The target is the bacterial large ribosomal subunit protein bL21.

Target sequence: MEKKAVIKTGGKQYLVEPGALLTIEKLDGSETMEEGGSISFDEVLMVLDGDEPKVGTPTVEGASVSATFLGNGRNKKVETLKYKSKSNYQKRYGHKQPHSKVRIEAIK

Starting antibody Fv, numbered sequentially along each chain: VH: QITLKESGPTLVKPTQTLTLTCTFSGFSLATDKGASSWIRQPPGKALEWLALILGNGLGLNNPSLKSRLTVTKDTSKNQVVLTMTNMDPVDTATYYCAREGGRRHLAYWGQGTLVTVSS VL: DIQMTQSPSSLSTSVGDRVTITCRASQGIDDFLAWYQQKPGKAPKLLIYEADSLQSGVASRFSGSGSGTDFTFTISSLQPEDVATYFCQQQQSTPWTFGQGTKLEIK

Folding the sequences together gives this model.
Amino acid sequence: MEKKAVIKTGGKQYLVEPGALLTIEKLDGSETMEEGGSISFDEVLMVLDGDEPKVGTPTVEGASVSATFLGNGRNKKVETLKYKSKSNYQKRYGHKQPHSKVRIEAIK
Amino acid sequence: QITLKESGPTLVKPTQTLTLTCTFSGFSLATDKGASSWIRQPPGKALEWLALILGNGLGLNNPSLKSRLTVTKDTSKNQVVLTMTNMDPVDTATYYCAREGGRRHLAYWGQGTLVTVSS
Amino acid sequence: DIQMTQSPSSLSTSVGDRVTITCRASQGIDDFLAWYQQKPGKAPKLLIYEADSLQSGVASRFSGSGSGTDFTFTISSLQPEDVATYFCQQQQSTPWTFGQGTKLEIK
């Protein structure tokens, strides 16, 4: 059974396992981060490793989850602007998406 | 620009171990954080994902093949290697290596290599 | 494991027609779904990633939509070179899984 964890980031919780792709709340400072950059999530609420979960109060001490940054909600606003200029339609939701995409690498 | 090429034997006897190598061109595995996969396709059938190797070198195998698979990275040769033990005629398939393109799914594929398992 | 169910299994239609293929995941996969084209004897080619994003160099007649569990792939106006097998794939979690494919032919 693969090790899993629950992390909290951007006010939301996510169940993660190595190799998983996630869309999460945009990471602070990610505007200057390169794709392929390393991320550490230190707010780990639970670790599932075998039969006995470790449950945080509120976080599991010493636990962290490493990930690879894959980019933000990149270019949705640029793509939306191109379509807006060809049509008389506005779509506020697609202008600046507050999300980041990551791949989970390891659960410590 | 980025290319992948599978190499290895095309004929394997039952019970033997298959070793396939995927050689990358157009970038360096030593500095790359991208994930790579092995996928197979039996003649006329659906694609089956075999294994993934993450940028950190961790291999994740399809549980249906469990301990039969090992995937490793050799950054000095710019290669990813698949080892599959105890081959059987049902494992006859075209084997592909593939790599993600940033946050795109499998954007880069090798041409594939047909491996026949027969006495 | 997340099962991907694709429909139809095969389709025969005319040049210029609109083609629609659907893919359903057995559980939610967000938008981590790709569509591939595979011609006989060739490796799969990525057409759509993240459910609705067109891969670079792919013709604009190809499109995708959906999120969660229900996804649609569309060819707006079928061309002769589009004869191929099409399939979806999820990458939200391992094991990654593919749909069984839709064989597209021109009558």
């Amino acid at each position: 059974m693969e090790k899993k964890a629950v992390i909290k980031t951007g006010g939301k919780q996510y169940l993660v396992e190595p190799g998983a792709l996630l869309t999460i709340e945009k990471l602070d400072g990610s505007e200057t981060m390169e794709e392929g950059g390393s991320i550490s999530f230190d707010e780990v609420l639970m670790v599932l490793d075998g039969d006995e979960p470790k449950v945080g109060t509120p976080t599991v001490e010493g636990a962290s989850v490493s990930a690879t940054f894959l980019g933000n909600g990149r270019n949705k606003k640029v793509e939306t602007l191109k379509y807006k200029s060809k049509s008389n339609y506005q779509k506020r939701y697609g202008h600046k998406q507050p999300h980041s995409k990551v791949r989970i690498e390891a659960i410590k | 620009q980025i290319t992948l090429k599978e190499s290895g034997p095309t004929l394997v006897k039952p019970t033997q171990t298959l070793t396939l190598t995927c050689t990358f061109s157009g970038f360096s595995l030593a500095t790359d954080k991208g994930a790579s996969s092995w996928i197979r396709q039996p003649p006329g059938k659906a694609l089956e994902w075999l294994a993934l190797i993450l940028g950190n070198g961790l291999g994740l195998n399809n549980p249906s093949l469990k301990s039969r698979l090992t995937v490793t990275k050799d950054t000095s040769k710019n290669q990813v290697v698949l080892t599959m033990t105890n081959m059987d005629p049902v494992d006859t398939a075209t084997y592909y290596c593939a790599r993600e393109g940033g946050r795109r799914h499998l954007a880069y594929w090798g041409q594939g290599t047909l491996v026949t398992v027969s006495s | 494991d997340i099962q991907m169910t694709q429909s139809p299994s095969s389709l025969s239609t005319s040049v210029g027609d609109r083609v629609t293929i659907t893919c359903r995941a057995s559980q939610g996969i967000d938008d981590f779904l790709a569509w591939y084209q595979q011609k006989p004897g060739k490796a799969p080619k990525l057409l759509i990633y993240e459910a609705d994003s067109l891969q670079s160099g792919v013709a604009s007649r190809f499109s995708g939509s959906g999120s969660g569990t229900d996804f649609t792939f569309t060819i707006s106006s079928l061309q002769p070179e589009d004869v191929a097998t099409y399939f979806c794939q999820q990458q939200q979690s391992t094991p990654w899984t593919f749909g069984q494919g839709t064989k597209l032919e021109i009558k």

Every structure and binding effect described here is a computational prediction, not a measurement.

## Design 1

What happens with heavy p.Arg104Tyr and light p.Gln91Tyr?

Predicted affinity increases, and this becomes the running best. In CDR-H3, Arg104 has no stable contact, whereas Tyr104 rests against target Gly19, Leu21 and Arg103 and hydrogen-bonds to the Gly19 backbone. In CDR-L3, Tyr91 packs against target Leu21, which glutamine only grazes. Covering this hydrophobic strand residue plausibly helps, though neither swap is tested alone.

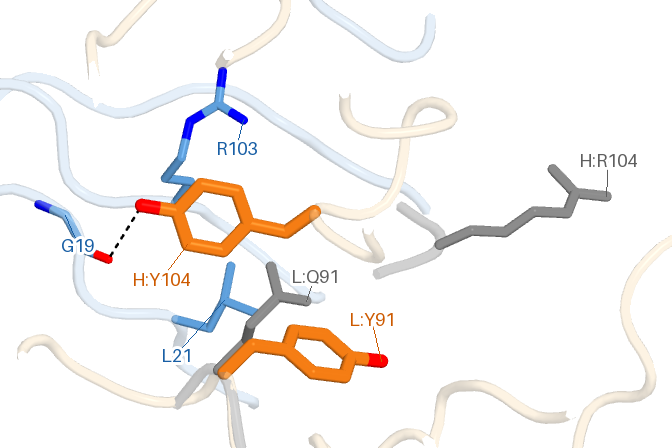
Heavy p.Arg104Tyr and light p.Gln91Tyr, with the old binder laid onto the new pose: old side chains gray, new ones orange, and target Gly19, Leu21 and Arg103 blue. Only one of the repeated predictions is pictured each time, with dashes for its possible hydrogen bonds; the text follows the consensus of the predictions, so the two can differ.

## Design 2

How does the running best respond to heavy p.Leu58Arg and p.Tyr104Glu?

The modelled interface deteriorates. In CDR-H2, Arg58 turns leucine's faint contacts into packing against target Pro18 and a hydrogen bond to the target Glu105 backbone. Heavy Glu104 gains a salt bridge with target Arg103 but gives up tyrosine's hold on target Gly19. The new bonds may not repay the cost of stripping water from charged groups.

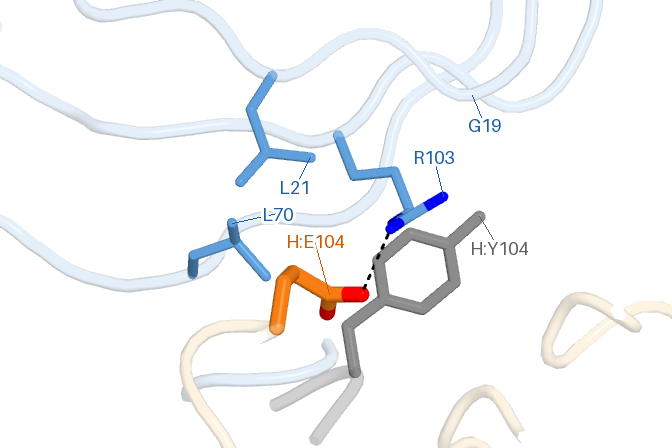
Heavy p.Tyr104Glu with target Gly19, Leu21, Leu70 and Arg103.

## Design 3

What follows from heavy p.Lys33Glu and light p.Glu50Trp?

The pair is predicted to impair binding. Position 33 in CDR-H1 only brushes the target with either residue. In CDR-L2, Trp50 lies against target Lys101 but cannot replace glutamate's salt bridge, and heavy Tyr104 loses target Gly19. The lysine probably prefers a countercharge to an aromatic cover.

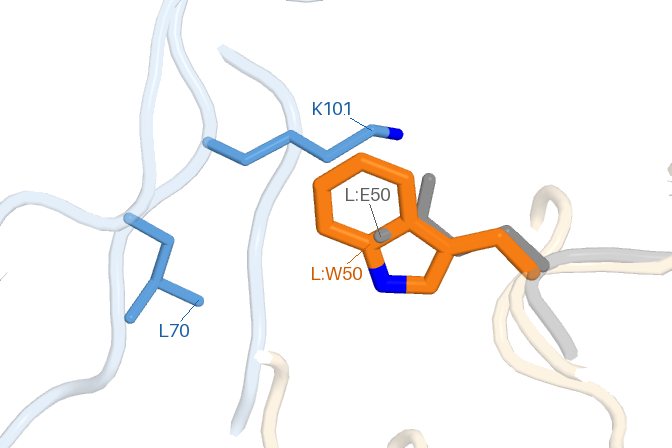
Light p.Glu50Trp with target Leu70 and Lys101.

## Design 4

How do heavy p.Glu100Asp and light p.Ser93Leu fare?

The modelled interface improves, and both swaps are carried forward. In CDR-L3, Leu93 settles against target Glu17 and Ala20, which serine hardly reaches. The shorter Asp100 in CDR-H3 loses the salt bridge to target Arg103, while heavy Leu54 now meets that arginine and heavy Asn56 hydrogen-bonds to target Glu105. The added contacts may outweigh the lost charge pair.

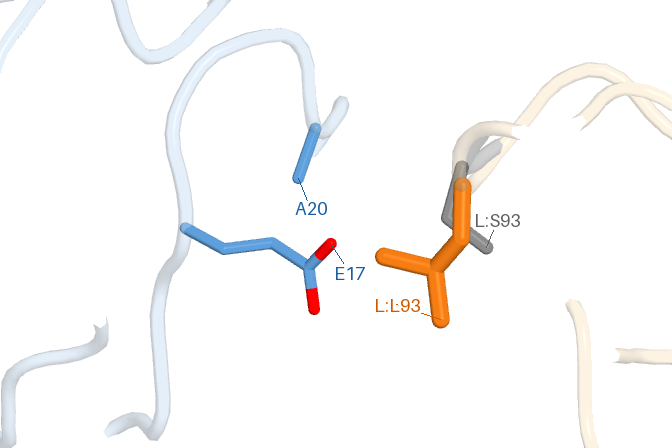
Light p.Ser93Leu with target Glu17 and Ala20.

## Design 5

What is the effect of light p.Phe32Tyr and p.Gln92Thr?

Predicted affinity decreases. In CDR-L1, Tyr32 keeps phenylalanine's packing against target Leu21, Leu22 and Lys101, adding hydrogen bonds to target Thr23 and the Leu22 backbone. Light Thr92 bonds to the target Leu21 backbone as glutamine does. These contacts do not explain the decline.

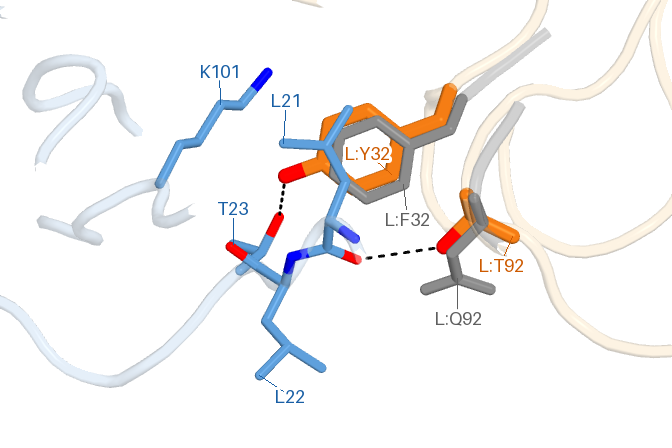
Light p.Phe32Tyr and p.Gln92Thr with target Leu21, Leu22, Thr23 and Lys101.

## Design 6

What do light p.Asp31Ser and p.Leu93Asn do?

They are predicted to impair binding. In CDR-L1, Ser31 forfeits aspartate's salt bridge with target Lys101. Light Asn93 only skims target Glu17 and Ala20, where leucine fits closely, and light Gln92 loses a hydrogen bond to the target Leu21 backbone. Lost charge pairing and looser packing could both contribute.

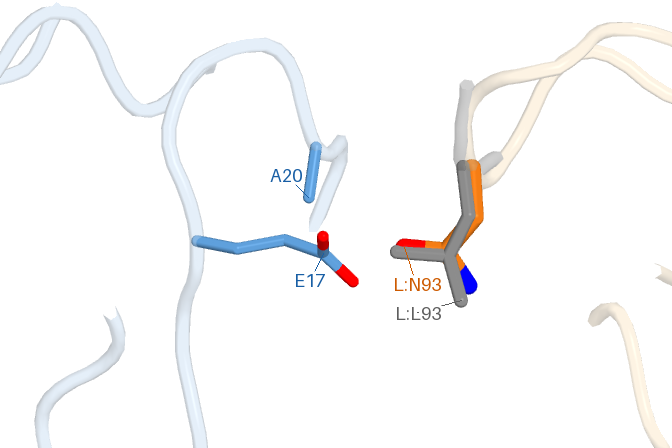
Light p.Leu93Asn with target Glu17 and Ala20.

## Design 7

What if heavy p.Asp100Glu and p.Tyr104Arg restore the starting residues?

Predicted affinity increases, giving a new running best. The longer Glu100 regains the salt bridge with target Arg103. Heavy Arg104 drops tyrosine's contacts with target Gly19 but, unlike in the starting design, lies against target Leu21, Leu70 and Arg103. Its long carbon chain may suit the leucines, while Glu100 may offset the repulsion between the arginines. CDR-H2 also shifts its packing from target Arg103 to Pro18 and Gly19.

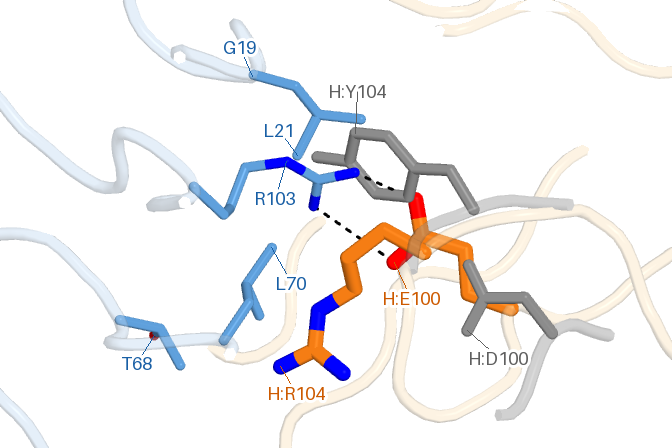
Heavy p.Tyr104Arg and p.Asp100Glu with target Gly19, Leu21, Thr68, Leu70 and Arg103.

## Design 8

Where do heavy p.Leu60Ile and light p.Phe32Ser lead?

Predicted affinity decreases sharply. In the running best, Leu60 of CDR-H2 touches target Glu2, and light Phe32 spans target Leu21, Leu22 and Lys101. The variant cannot be placed reliably, so its contacts are unknown. Removing the broad aromatic surface seems the likelier cause, but the isoleucine could also matter.

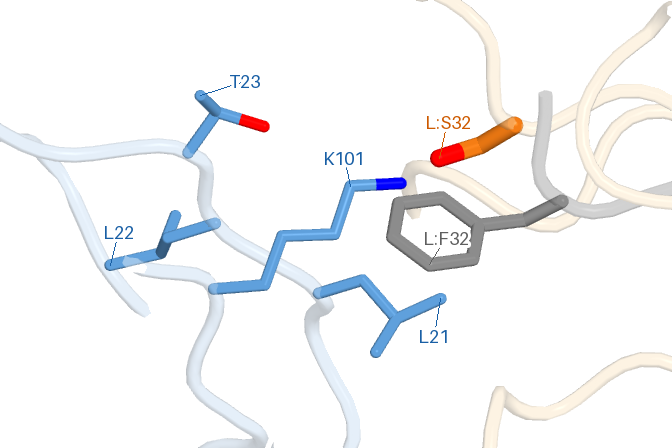
Light p.Phe32Ser with target Leu21, Leu22, Thr23 and Lys101.

## Design 9

What comes of heavy p.Arg104Asp and light p.Tyr91Phe?

The modelled interface deteriorates greatly. Light Phe91 still meets target Leu21, but heavy Asp104 keeps none of arginine's packing against target Leu21, Leu70 and Arg103. Heavy Arg103 also moves its hydrogen bond from the backbone of target Leu70 to that of Asn72. Aspartate is probably too short and polar to cover this patch.

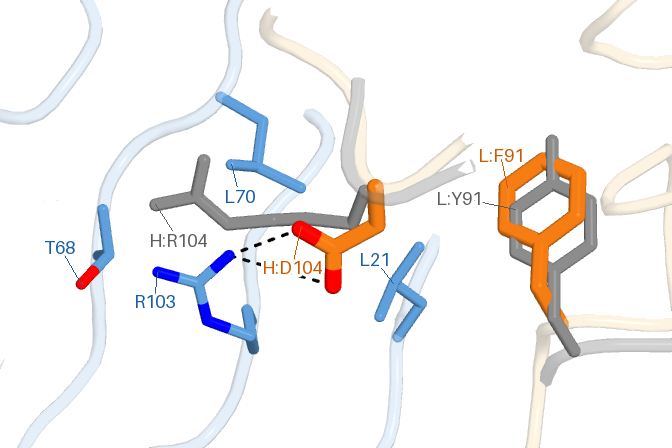
Heavy p.Arg104Asp and light p.Tyr91Phe with target Leu21, Thr68, Leu70 and Arg103.

## Design 10

How does a design with heavy p.Leu54Tyr and p.Arg103Phe compare?

Its predicted affinity decreases. Tyr54 trades leucine's contact with target Gly19 for target Arg103 and Glu105. Phe103 packs against target Glu35, Gly36 and Leu70 and bonds through its backbone to target Arg103, but lacks arginine's hydrogen bond to the Leu70 backbone. Heavy Asn56 and Leu58 lose their contacts with target Glu105 and Pro18, suggesting that the rings disturb their neighbours.

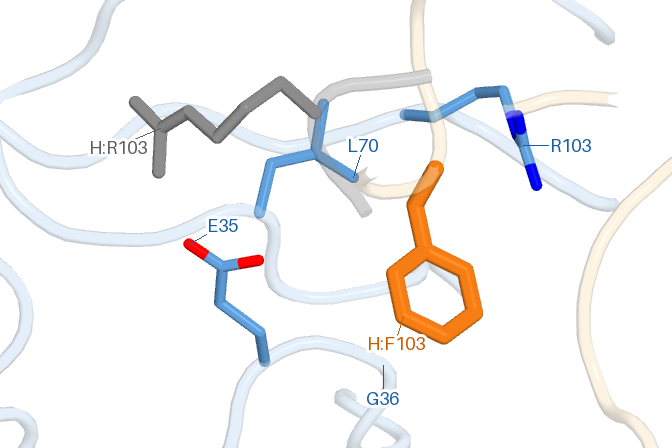
Heavy p.Arg103Phe with target Glu35, Gly36, Leu70 and Arg103, the old binder laid onto the new pose.

## Design 11

What results from heavy p.Arg104Tyr with light p.Leu93Arg?

The combination is predicted to impair binding. Heavy Tyr104 picks up target Gly19 but leaves target Leu70, and light Arg93 scarcely reaches target Glu17 and Ala20, which leucine covers. The lost packing may count for more than a new salt bridge between heavy Arg103 and target Glu35.

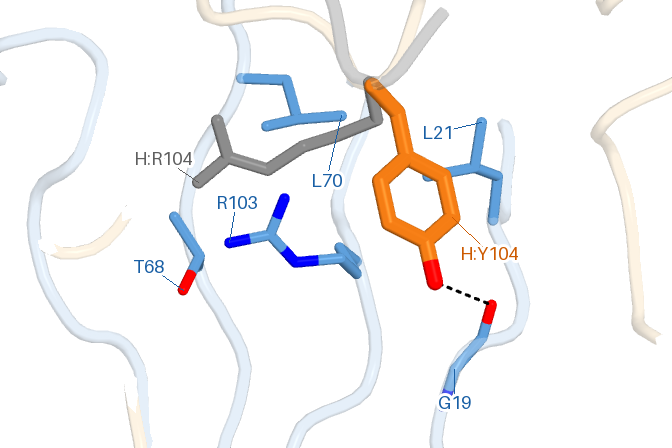
Heavy p.Arg104Tyr with target Gly19, Leu21, Thr68, Leu70 and Arg103.

## Design 12

What happens when heavy p.Arg104Leu accompanies light p.Phe32Leu?

The modelled interface deteriorates severely, and no trustworthy pose emerges. Both replaced residues lie against target Leu21, with the arginine also reaching target Leu70 and Arg103, and the phenylalanine target Leu22 and Lys101. Leucine is hydrophobic, but may lack the reach of one or the flat face of the other.

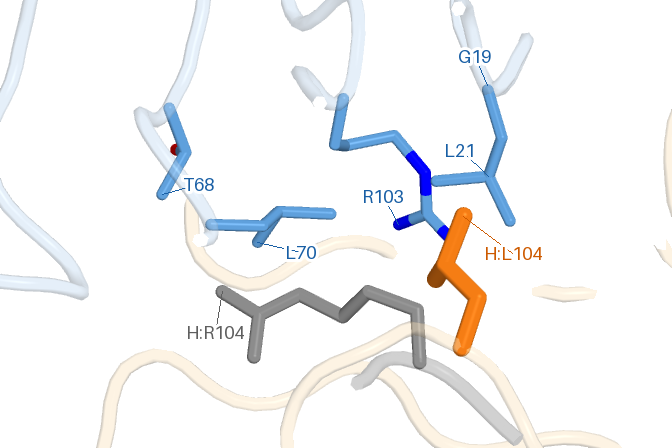
Heavy p.Arg104Leu with target Leu21, Leu70 and Arg103, the variant laid onto the earlier design's pose.

## Design 13

How do light p.Asp30Ala and p.Gln92Trp affect the complex?

They are predicted to impair binding strongly. Asp30 in CDR-L1 only grazes target Thr23, whereas Gln92 in CDR-L3 uses both backbone and side chain to hydrogen-bond to the target Leu21 backbone. The variant's placement is uncertain, so it is only an inference that bulky tryptophan disrupts this close pairing.

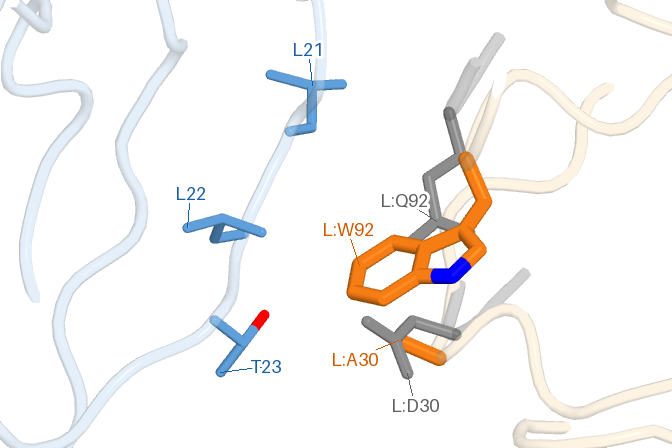
Light p.Gln92Trp and p.Asp30Ala with target Leu21, Leu22 and Thr23.

## Design 14

What do heavy p.Gly34Val and p.Arg104Glu bring?

Predicted affinity decreases steeply. Glu104 keeps arginine's packing partners and adds a salt bridge with target Arg103, yet CDR-H2 loses contacts with target Pro18, Gly19 and Glu105. Position 34 in CDR-H1 has no lasting target contact before or after. Valine might distort a loop that needs glycine's flexibility, or Glu104 might compete with heavy Glu100 for the same arginine.

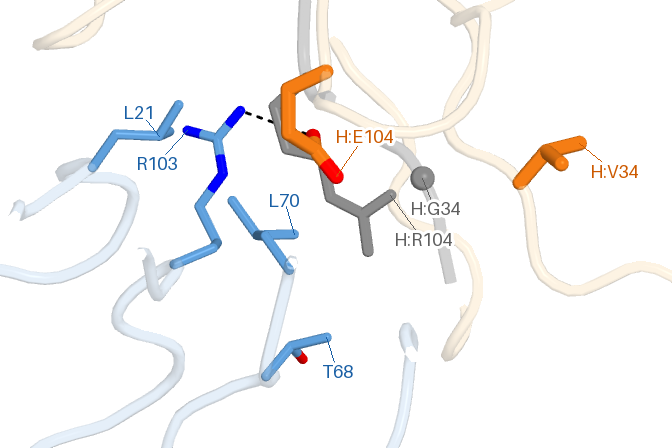
Heavy p.Arg104Glu and p.Gly34Val with target Leu21, Thr68, Leu70 and Arg103.

## Design 15

What is the outcome of heavy p.Leu58Tyr and light p.Tyr91Val?

The modelled interface deteriorates. Heavy Tyr58 still touches target Pro18 and light Val91 still touches target Leu21, but light Gln92 loses a hydrogen bond to the Leu21 backbone. A ring at light position 91 may help hold its neighbour in place.

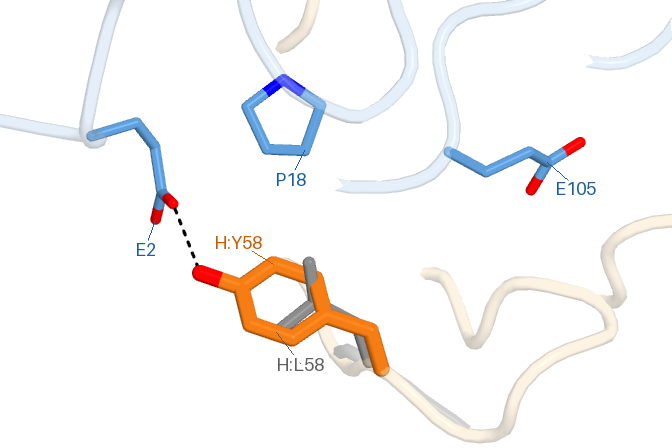
Heavy p.Leu58Tyr with target Glu2, Pro18 and Glu105.

## Design 16

How do heavy p.Ala30Ser and p.Arg104Tyr perform together?

These swaps are predicted to impair binding. Neither residue at heavy position 30 steadily engages the target. Tyr104 again exchanges target Leu70 for Gly19 while keeping target Leu21 and Arg103. Covering Leu70 may be worth more, although an indirect effect of the serine remains possible.

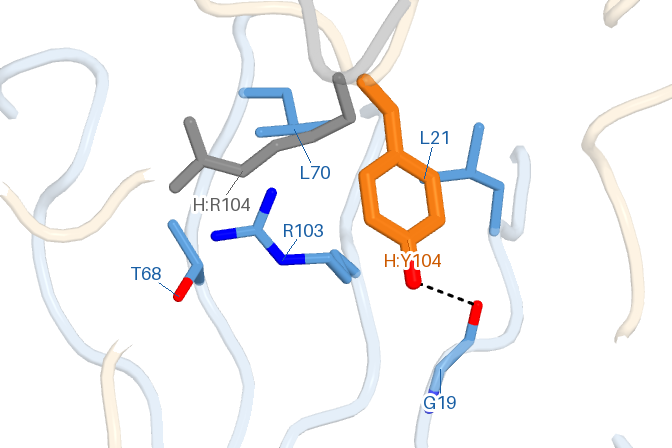
Heavy p.Arg104Tyr with target Gly19, Leu21, Thr68, Leu70 and Arg103.

## What the predictions favor

The best of this ranked series is design 7: VH: QITLKESGPTLVKPTQTLTLTCTFSGFSLATDKGASSWIRQPPGKALEWLALILGNGLGLNNPSLKSRLTVTKDTSKNQVVLTMTNMDPVDTATYYCAREGGRRHLAYWGQGTLVTVSS VL: DIQMTQSPSSLSTSVGDRVTITCRASQGIDDFLAWYQQKPGKAPKLLIYEADSLQSGVASRFSGSGSGTDFTFTISSLQPEDVATYFCQQYQLTPWTFGQGTKLEIK

It differs from the start only by light p.Gln91Tyr and p.Ser93Leu, which together greatly increase predicted affinity, and its interface is modelled with confidence.

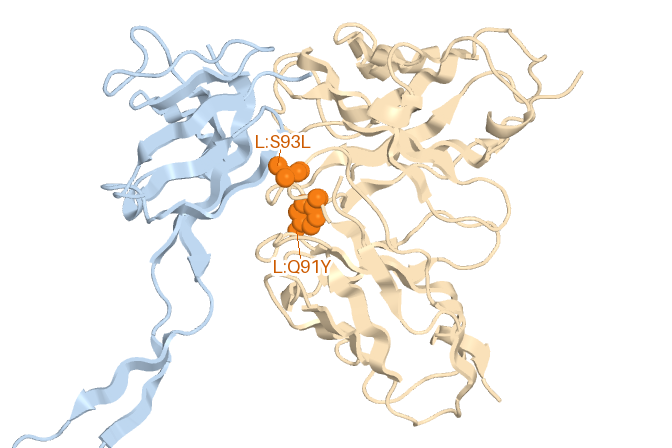
The whole final complex, with the target pale blue, the binder pale orange and the side chains that differ from the start as orange spheres.

Because swaps come in pairs, preferences at single positions are inferences. The predictions favor covering the target strand around Ala20, Leu21 and Leu22 with light Phe32, Tyr91 and Leu93, while light Gln92 hydrogen-bonds to its backbone. They also favor acids facing the target's basic residues: light Asp31 and Glu50 for Lys101, light Asp52 for Arg74, and heavy Glu100 for Arg103. In this setting, a long arginine at heavy position 104 spans target Leu21 and Leu70, heavy Arg103 bonds to the Leu70 backbone, and heavy Leu54, Asn56 and Leu58 hold target Gly19, Glu105 and Pro18, respectively.

The predictions disfavor designs with a smaller side chain at light position 32, a bulky one at light 92, a polar one at light 93, or an acid at heavy 104. An extra hydrogen bond or salt bridge does not by itself ensure higher predicted affinity, especially when existing packing is lost.